A binding site made mostly of loops poses an awkward chemical problem: much of its surface is backbone and small side chains, with charged and greasy groups scattered between them. A partner must satisfy the polar groups it covers while fitting the nonpolar patches. The target here, a cupin type-2 domain-containing protein from Acetobacteraceae, presented such a site to an antibody Fv. Every structure and outcome described was computed, and none was measured.

Target: MSASRTLPPSARPFTRSAEAETTVITAVEGRPLPGPVRLRTLAVTPSMVFVETTFAPGVGSPPHSHADHDSIVYVVRGRMRVTIGGETWEAGPGDAFQHLPGVVHHMEALEETVTVEVKSPPVRTW

Starting design: VH: EVQLQQSGAELVRPGASVKLSCTASGFTLTGSLMHWVKQRPEQGLEWIGRIFPRSGRTRYAPKFQDKATITADTSSNTAYLQLSSLTSEDTAVYYCTRGQRGFSGGMAYWGQGTTLTVSS VL: DIQMTQTTSSLSASLGDRVTISCRASQDIIDVLNWYQQKPDGTVKLLIYYADELESGVPSRFSGSGSGTDYSLTISNLEQEDIATYFCQQTFGADWTFGGGTKVEIK

The predicted pose of the binder on its target:
Amino acid sequence: MSASRTLPPSARPFTRSAEAETTVITAVEGRPLPGPVRLRTLAVTPSMVFVETTFAPGVGSPPHSHADHDSIVYVVRGRMRVTIGGETWEAGPGDAFQHLPGVVHHMEALEETVTVEVKSPPVRTW
Amino acid sequence: EVQLQQSGAELVRPGASVKLSCTASGFTLTGSLMHWVKQRPEQGLEWIGRIFPRSGRTRYAPKFQDKATITADTSSNTAYLQLSSLTSEDTAVYYCTRGQRGFSGGMAYWGQGTTLTVSS
Amino acid sequence: DIQMTQTTSSLSASLGDRVTISCRASQDIIDVLNWYQQKPDGTVKLLIYYADELESGVPSRFSGSGSGTDYSLTISNLEQEDIATYFCQQTFGADWTFGGGTKVEIK
Repeated sequence: MSASRTLPPSARPFTRSAEAETTVITAVEGRPLPGPVRLRTLAVTPSMVFVETTFAPGVGSPPHSHADHDSIVYVVRGRMRVTIGGETWEAGPGDAFQHLPGVVHHMEALEETVTVEVKSPPVRTW
Repeated sequence: EVQLQQSGAELVRPGASVKLSCTASGFTLTGSLMHWVKQRPEQGLEWIGRIFPRSGRTRYAPKFQDKATITADTSSNTAYLQLSSLTSEDTAVYYCTRGQRGFSGGMAYWGQGTTLTVSS
Repeated sequence: DIQMTQTTSSLSASLGDRVTISCRASQDIIDVLNWYQQKPDGTVKLLIYYADELESGVPSRFSGSGSGTDYSLTISNLEQEDIATYFCQQTFGADWTFGGGTKVEIK
């Protein structure tokens, strides 16, 4: 039996950054990560989840994709090589990119990098 | 049990259009990606494109951009492939597929195929 | 788009043989490659994803290997039910492509 991976909505409409729980994740969509990544779930609504992710240099994600949600990523600080659908960019602070359903993507931090990401519907991929 | 049931064989004239269907059971289309694949006799498999039924967003291989239209009706749990301006090159078996749950890349479930014959 | 080449279109082997099928991508696809089996009746089955991950329910005699542009499917002990055409597929790019297929027959 397969359980739903939908995250339950946050109990309150406000999250203090210092109170957001940090989770160390080692896999995404069932693919092992090249190194541990710190993830904080900042907010969950019935329609979306908002996470913050911190990558050490050289850490990122292997190629993977997802079939059940869209996501948008925004770079808060750092620099990251991103490959989406076979095309590659270097993303820095203020840049954004999309992970559409079925599109294979991966990324590698070129320096310590912090991103935020919204996923809709609010699914746990870790 | 996940199943994809495709509509029956079609015999059509050149220049016509046809709409093939693929009805899912054992899962809800809104949580999945659906794909269509073409196989001509003596030729291999060709990916036509995909749809994300929750939003209706599609992507087509360039060869099929002006040939194919993929749609879905979530209320009937059915995906569709419409082919226009048919020629003999469109004579093929057409498969609908669904990817692995929670992951993509692999087409884990296949319909039985629909044979389309374009004949004058 | 990314072209996938299976240079061997058919091969014959004996029951019990080790059979290896090759697939080459026109560019590095970083292991984002699948293998499919199509039986003579038209039934298609996913065997391998991510180059070397075995799909649930697939016999362990099937394995995948390779990296970069060069990939292989191996059947370690050919059985009668393995008579089929085998296709590789890349899903790394925005547009997905299959190899031309390799038909395996028992001699």

Numbering runs sequentially along each chain. Antibody residues are marked VH or VL, and unmarked residues belong to the target. Initially, VH Leu33 rested on Ala67 and Pro101, VH Phe52 lay against Asp68, His69 and Pro101, and VH Ser104 hydrogen-bonded to Ser65. VL Ile30 and VL Val32 met Pro63, while CDR-L3 paired its backbone with Gly85 and Gly86. Each trial was made on, and compared with, the best design so far, called the working design.

The first trial changed VL Gly93 to Ala and VL Ala94 to Glu in CDR-L3, and was favored by the calculation. VL Ala94 had made a backbone hydrogen bond with Gly85, whereas the longer glutamate lay against Val103. VL Ala93 only grazed Gly85, and the backbone of VH Gly102 gained a hydrogen bond to Arg5. Added nonpolar contact or a stiffer loop may have helped. Both mutations entered the working design.

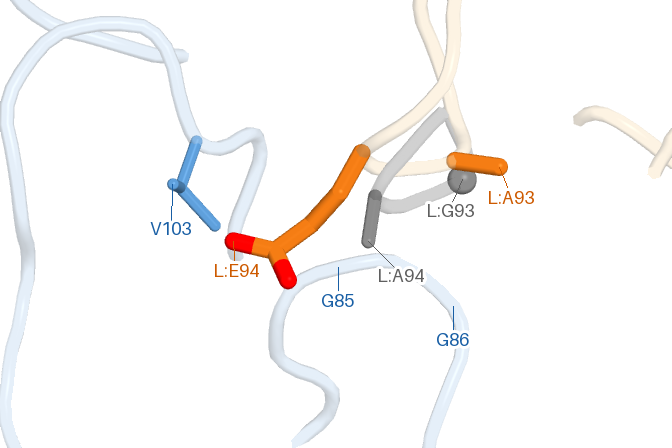
VL Ala94 to Glu and VL Gly93 to Ala near Gly85, Gly86 and Val103, with old side chains gray, new ones orange and target residues blue. Here and below, any dashes link polar atoms that lie close in one sampled model; some don't hold up in repeat predictions, and the text doesn't count them.

VH Phe103 to Asp, with VL Phe92 to Tyr, scored about level with the working design. The tyrosine kept the contact with Gly86 and added packing and a hydrogen bond at His106. In CDR-H3, however, the aspartate gave up the phenylalanine's contact with Glu29 and merely brushed Ser65 and His66, and the bond to Arg5 disappeared. Gains and losses may have cancelled, and neither mutation was kept.

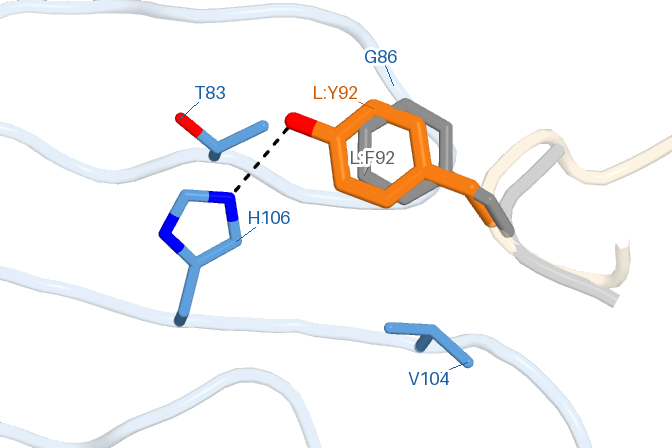
VL Phe92 to Tyr beside Thr83, Gly86, Val104 and His106.

The third trial, VH Leu33 to Ile with VL Tyr50 to Phe, was predicted to bind worse. Isoleucine still met Ala67 and Pro101, and the phenylalanine retained Arg31 while adding Pro63. The evident loss lay elsewhere, in the hydrogen bond from VH Ser104 to Ser65. Even conservative changes could apparently disturb a neighboring loop, and the pair was dropped.

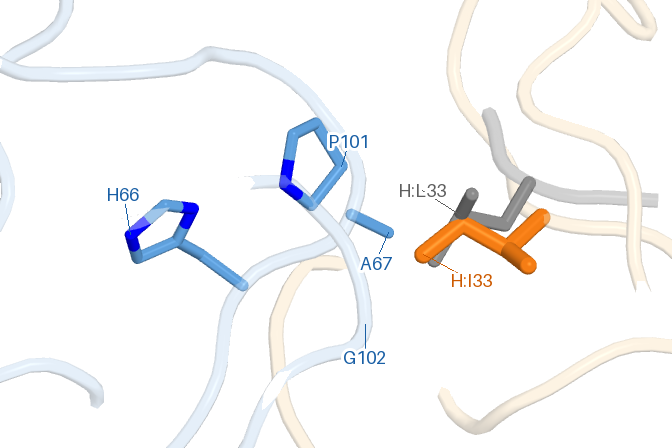
VH Leu33 to Ile among His66, Ala67, Pro101 and Gly102.

Next came VH Gly31 to Trp, VH Leu33 to Val, VH Arg54 to Trp and VH Gly105 to Ser, a set strongly disfavored by the calculation and discarded. The variant could not be placed reliably on the target, so its contacts were unknown. Tryptophan may have been too bulky where glycine had skirted Ala67 and Asp68, or valine too short to span Ala67 and Pro101.

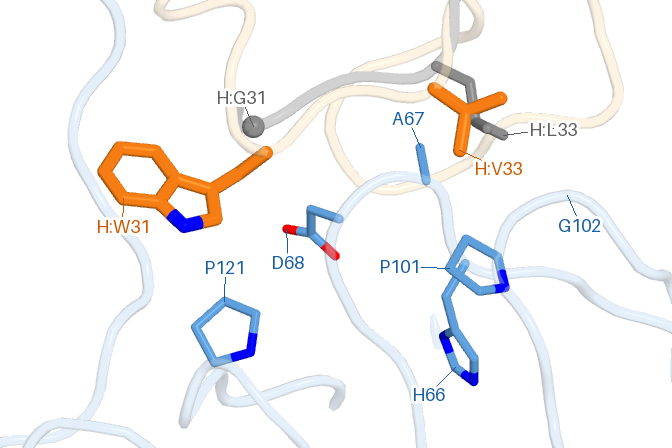
VH Leu33 to Val and VH Gly31 to Trp, shown with Ala67, Asp68, Pro101 and Pro121.

VH Arg50 to Leu, together with VL Ala93 to Asn, scored far below the working design. The CDR-H2 arginine had lightly touched Pro101, Gly102 and Val103, while leucine made no consistent contact. The asparagine only skimmed Gly85 and Gly86, and VL Glu94 lost its hold on Val103. The arginine may have supported this region more than its faint contacts suggested. Both mutations were rejected.

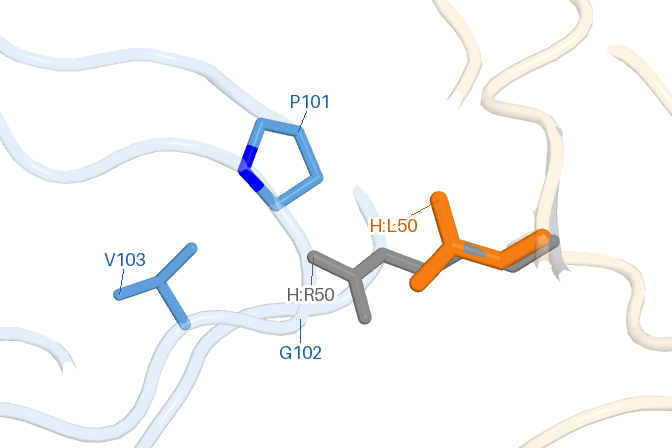
VH Arg50 to Leu opposite Pro101, Gly102 and Val103.

In the sixth trial, VH Gly102 to Met and VL Trp96 to Arg proved far inferior by the score. The glycine's backbone had bonded to Arg5 and Ala67; methionine lay against Glu29 instead. The new arginine donated a hydrogen bond to the backbone of the target's Gly102, which tryptophan had hardly reached. But VH Arg101, now bonded to the Ala67 backbone, sat near the like charge of Arg5, and both the Ser65 bond from VH Ser104 and the Asp68 contact of VH Phe52 were lost. This rearrangement seemed costly and was not retained.

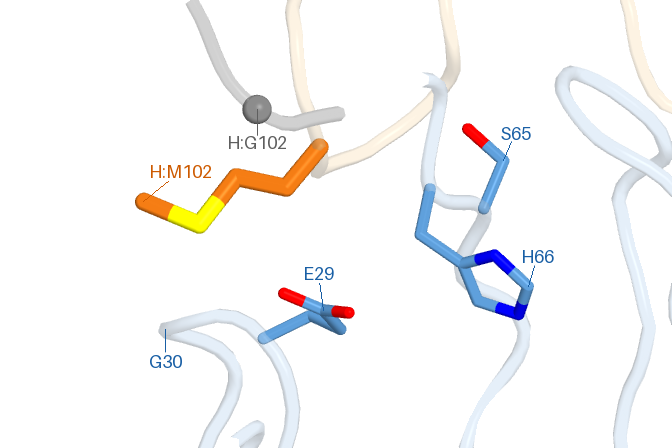
VH Gly102 to Met near Glu29, Gly30, Ser65 and His66, with the old binder laid onto the new pose.

Changing VH Gly102 to Ser and VH Phe103 to Thr left the predicted binding essentially unchanged. Serine hydrogen-bonded to Glu29, which phenylalanine had formerly contacted, and the threonine's backbone bonded to Ser65 as VH Ser104 let go. VH Arg101 again took over the Ala67 bond and approached Arg5. Glycine was thus replaceable, apparently through an even exchange of polar contacts. The working design stayed as it was.

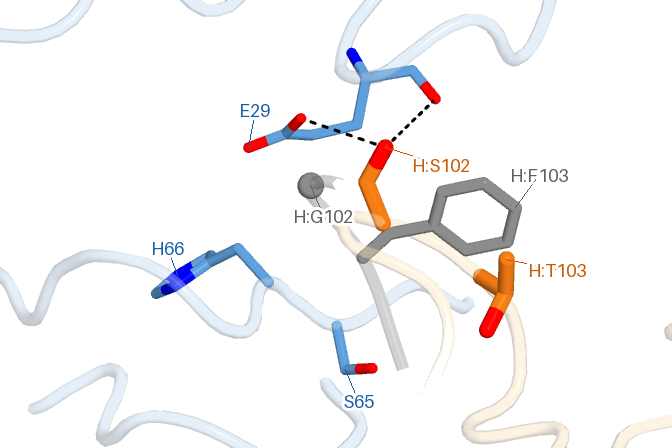
VH Gly102 to Ser and VH Phe103 to Thr near Glu29, Ser65 and His66, with the old binder laid onto the new pose.

VH Ser32 to Phe with VH Arg101 to Leu was predicted to bind much worse. The phenylalanine touched Ala67 as faintly as serine had. Arginine had grazed Ser2 and Ala3, whereas leucine pressed against Asp68, offering that acid no polar partner. VH Phe103 gained a backbone bond to Ser65 and VL Tyr50 reached Pro63, but the earlier bonds to Arg5 and Ser65 vanished. The extra hydrophobic bulk seemed poorly placed and was abandoned.

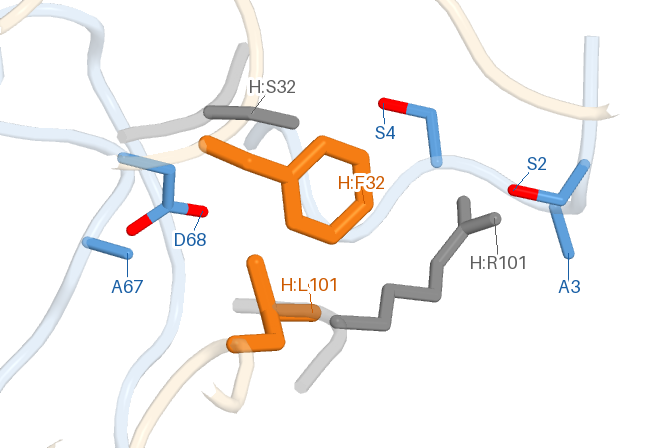
VH Arg101 to Leu and VH Ser32 to Phe, shown with Ser2, Ala3, Ala67 and Asp68.

The ninth trial combined VH Phe103 to Asp, VH Ser104 to Pro, VH Gly105 to Val and VL Tyr49 to Phe, and was superior by the score. Leaving Glu29, the aspartate settled against His64 and hydrogen-bonded to both the backbone and side chain of Ser65. Proline traded the serine's hydrogen bond for packing along Ser65, His66 and Ala67. The valine made only glancing contact, and the framework residue VL Phe49 made none consistently. The Arg5 bond was lost, but VL Tyr50 reached Pro63 and VL Glu53 formed a salt bridge with Arg31. Since the same aspartate had scarcely engaged in the second trial, its new neighbors may have held it in position. All four mutations were carried forward.

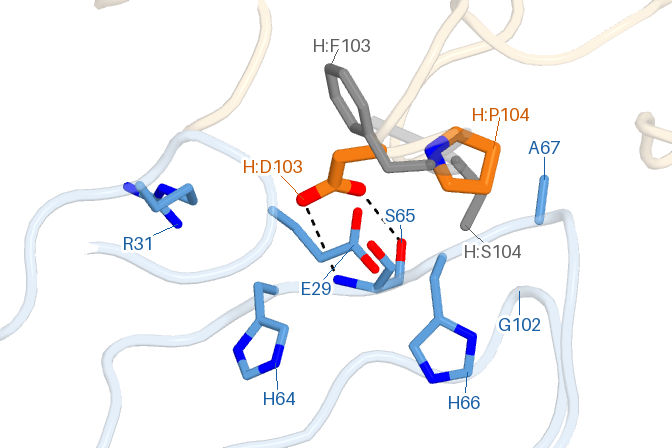
VH Ser104 to Pro and VH Phe103 to Asp along His64, Ser65, His66 and Ala67.

VH Gly31 to Thr, VH Arg57 to Pro, VH Arg101 to Lys and VL Tyr50 to Glu together scored far below this working design. The glutamate formed a salt bridge with Arg31, as did VH Asp103, but the bridge from VL Glu53 broke and the tyrosine's contact with Pro63 was gone. Proline forfeited the arginine's contact with Leu100, while threonine and lysine added nothing evident. New ion pairs apparently could not repay these losses, and the set was dropped.

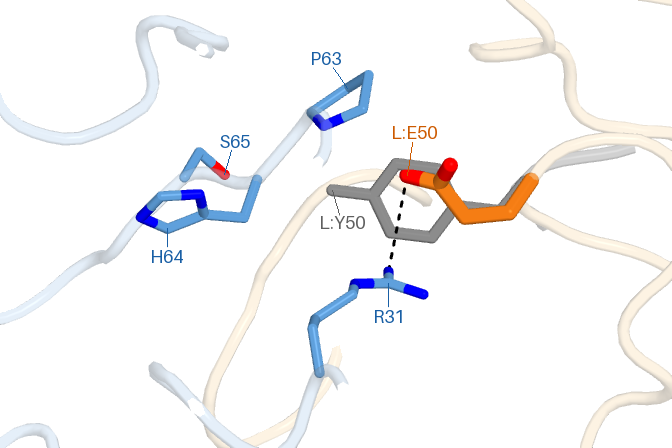
VL Tyr50 to Glu beside Arg31 and Pro63.

VH Leu33 to Tyr with VL Thr91 to Tyr was heavily disfavored by the calculation, and neither was kept. No dependable binding arrangement emerged. Leucine had fitted against Ala67 and Pro101, and threonine had just reached Val104, so large rings at these positions may have crowded the interface.

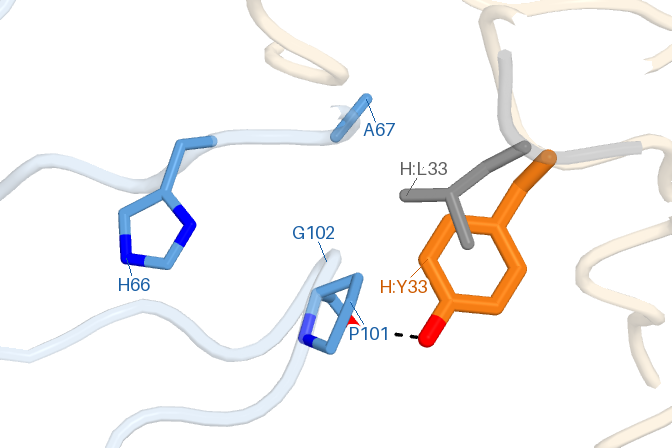
VH Leu33 to Tyr among His66, Ala67, Pro101 and Gly102.

The twelfth trial made VH Gly31 to Asp, VH Leu33 to Phe, VH Phe52 to Tyr and VH Asp103 to Pro, and was predicted to bind far worse. VH Asp31 found no partner, and VH Phe33 met Pro101 and Gly102 but left Ala67. The tyrosine exchanged contact with Asp68 for a hydrogen bond to the Ala67 backbone. Proline, lacking a polar side chain, surrendered the bonds to Ser65, a plausible source of the decline. Contacts with Pro121, Pro63 and Arg31 also lapsed, and all four mutations were discarded.

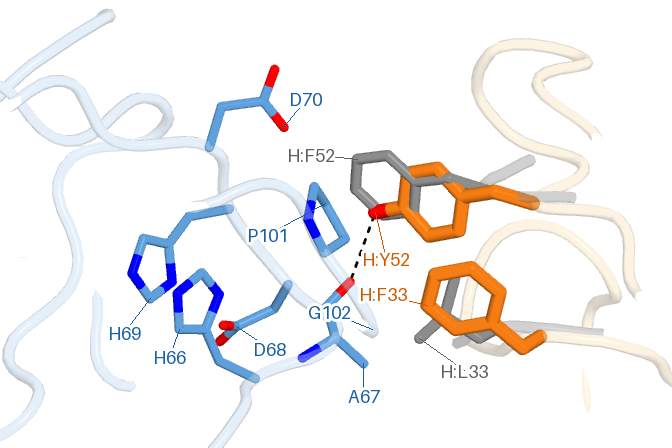
VH Phe52 to Tyr and VH Leu33 to Phe near Ala67, Asp68, Pro101 and Gly102.

VH Gly31 to Met, VH Phe52 to Lys, VH Pro104 to Leu and VL Phe92 to Arg gave a variant greatly inferior by the score, which was also rejected. Its position on the target was too uncertain to interpret. The mutations had removed rings that lay against Pro101, the Ser65 to Ala67 stretch, and Thr83 and Gly86; flexible replacements may have fitted these surfaces poorly.

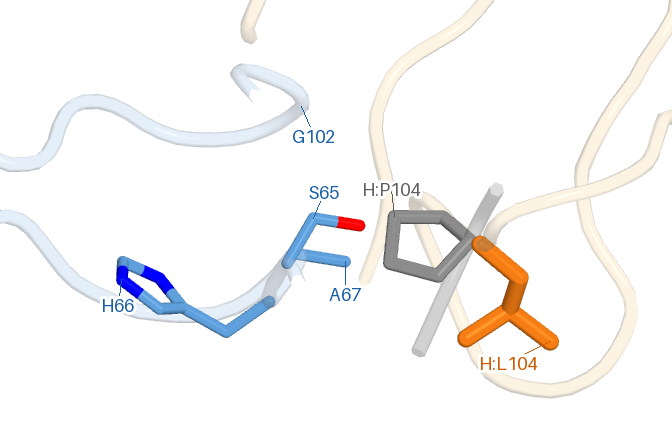
VH Pro104 to Leu near Ser65, His66 and Ala67, with the variant laid onto the earlier design's pose.

VH Arg54 to Trp and VH Asp103 to His scored far below the working design. Tryptophan kept the Pro121 contact and hydrogen-bonded to Ser120, and other CDR-H2 residues gained contacts with His69, Pro101 and Gly102. Histidine, however, left His64 and Ser65 and only brushed Glu29 and Gly30. VL Tyr50 also lost Pro63, and VL Phe92 its backbone bond to Gly86. Losing the Ser65 anchor may again have been costly, and the pair was set aside.

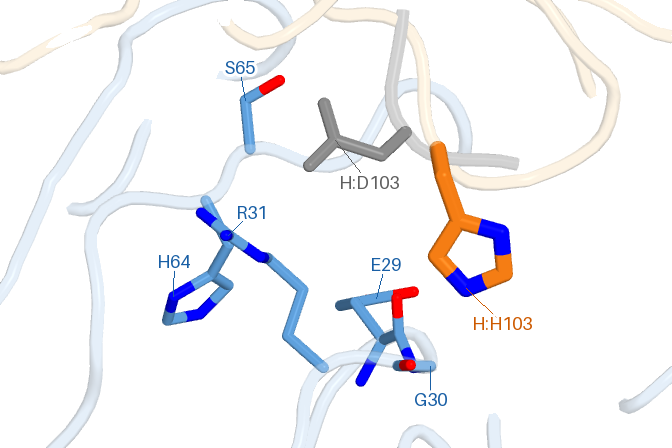
VH Asp103 to His, shown with Glu29, Gly30, His64 and Ser65.

VH Phe52 to Glu with VL Ile30 to Met was favored by the calculation. Methionine contacted Pro63 and His106, as isoleucine had. The glutamate kept Pro101, gave up Asp68 and came near the like charge of Asp70, while VH Arg54 left Pro121 and VH Arg57 left Leu100. These changes did not readily explain the gain, although VH Arg57 formed a salt bridge with Asp70 in the resulting model, which may have offset the repulsion. Both mutations were kept.

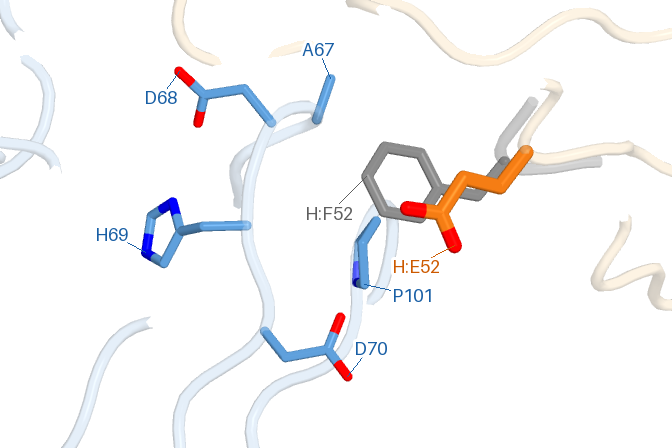
VH Phe52 to Glu near Asp68, Asp70 and Pro101.

This design was the best overall, with a confidently modelled interface, and was predicted to bind far better than the start. It carried VH Glu52, VH Asp103, VH Pro104 and VH Val105, with VL Met30, VL Phe49, VL Ala93 and VL Glu94.

Final design: VH: EVQLQQSGAELVRPGASVKLSCTASGFTLTGSLMHWVKQRPEQGLEWIGRIEPRSGRTRYAPKFQDKATITADTSSNTAYLQLSSLTSEDTAVYYCTRGQRGDPVGMAYWGQGTTLTVSS VL: DIQMTQTTSSLSASLGDRVTISCRASQDIMDVLNWYQQKPDGTVKLLIFYADELESGVPSRFSGSGSGTDYSLTISNLEQEDIATYFCQQTFAEDWTFGGGTKVEIK

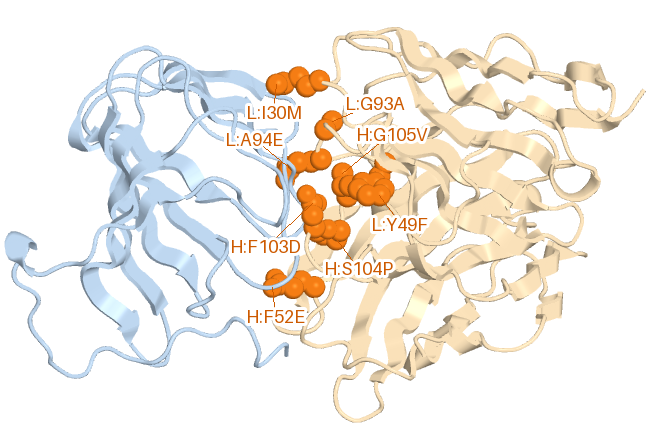
The whole final complex, with the target pale blue, the binder pale orange and side chains that differ from the start as orange spheres.

The predictions favored a binder that gripped the His64 to Ala67 loop, with a compact hydrogen-bond acceptor, VH Asp103, at Ser65 and the ring of VH Pro104 alongside. They favored a medium-sized aliphatic group across Ala67 and Pro101, where no variant replacing VH Leu33 held its ground. Nonpolar surface from VL Met30, VL Val32 and VL Tyr50 covered Pro63. VL Phe92 and VL Glu94 lay against Thr83 and Val103, respectively, and their backbones paired with Gly86 and Gly85. Opposite charges met Arg31 and Asp70 through VL Glu53 and VH Arg57. The calculations argued against added bulk at VH positions 31 to 33, removal of VH Arg50, loss of the Ser65 bonds, and new polar contacts bought at the expense of established ones. Because every trial combined mutations, these preferences remained inferences about residues acting together.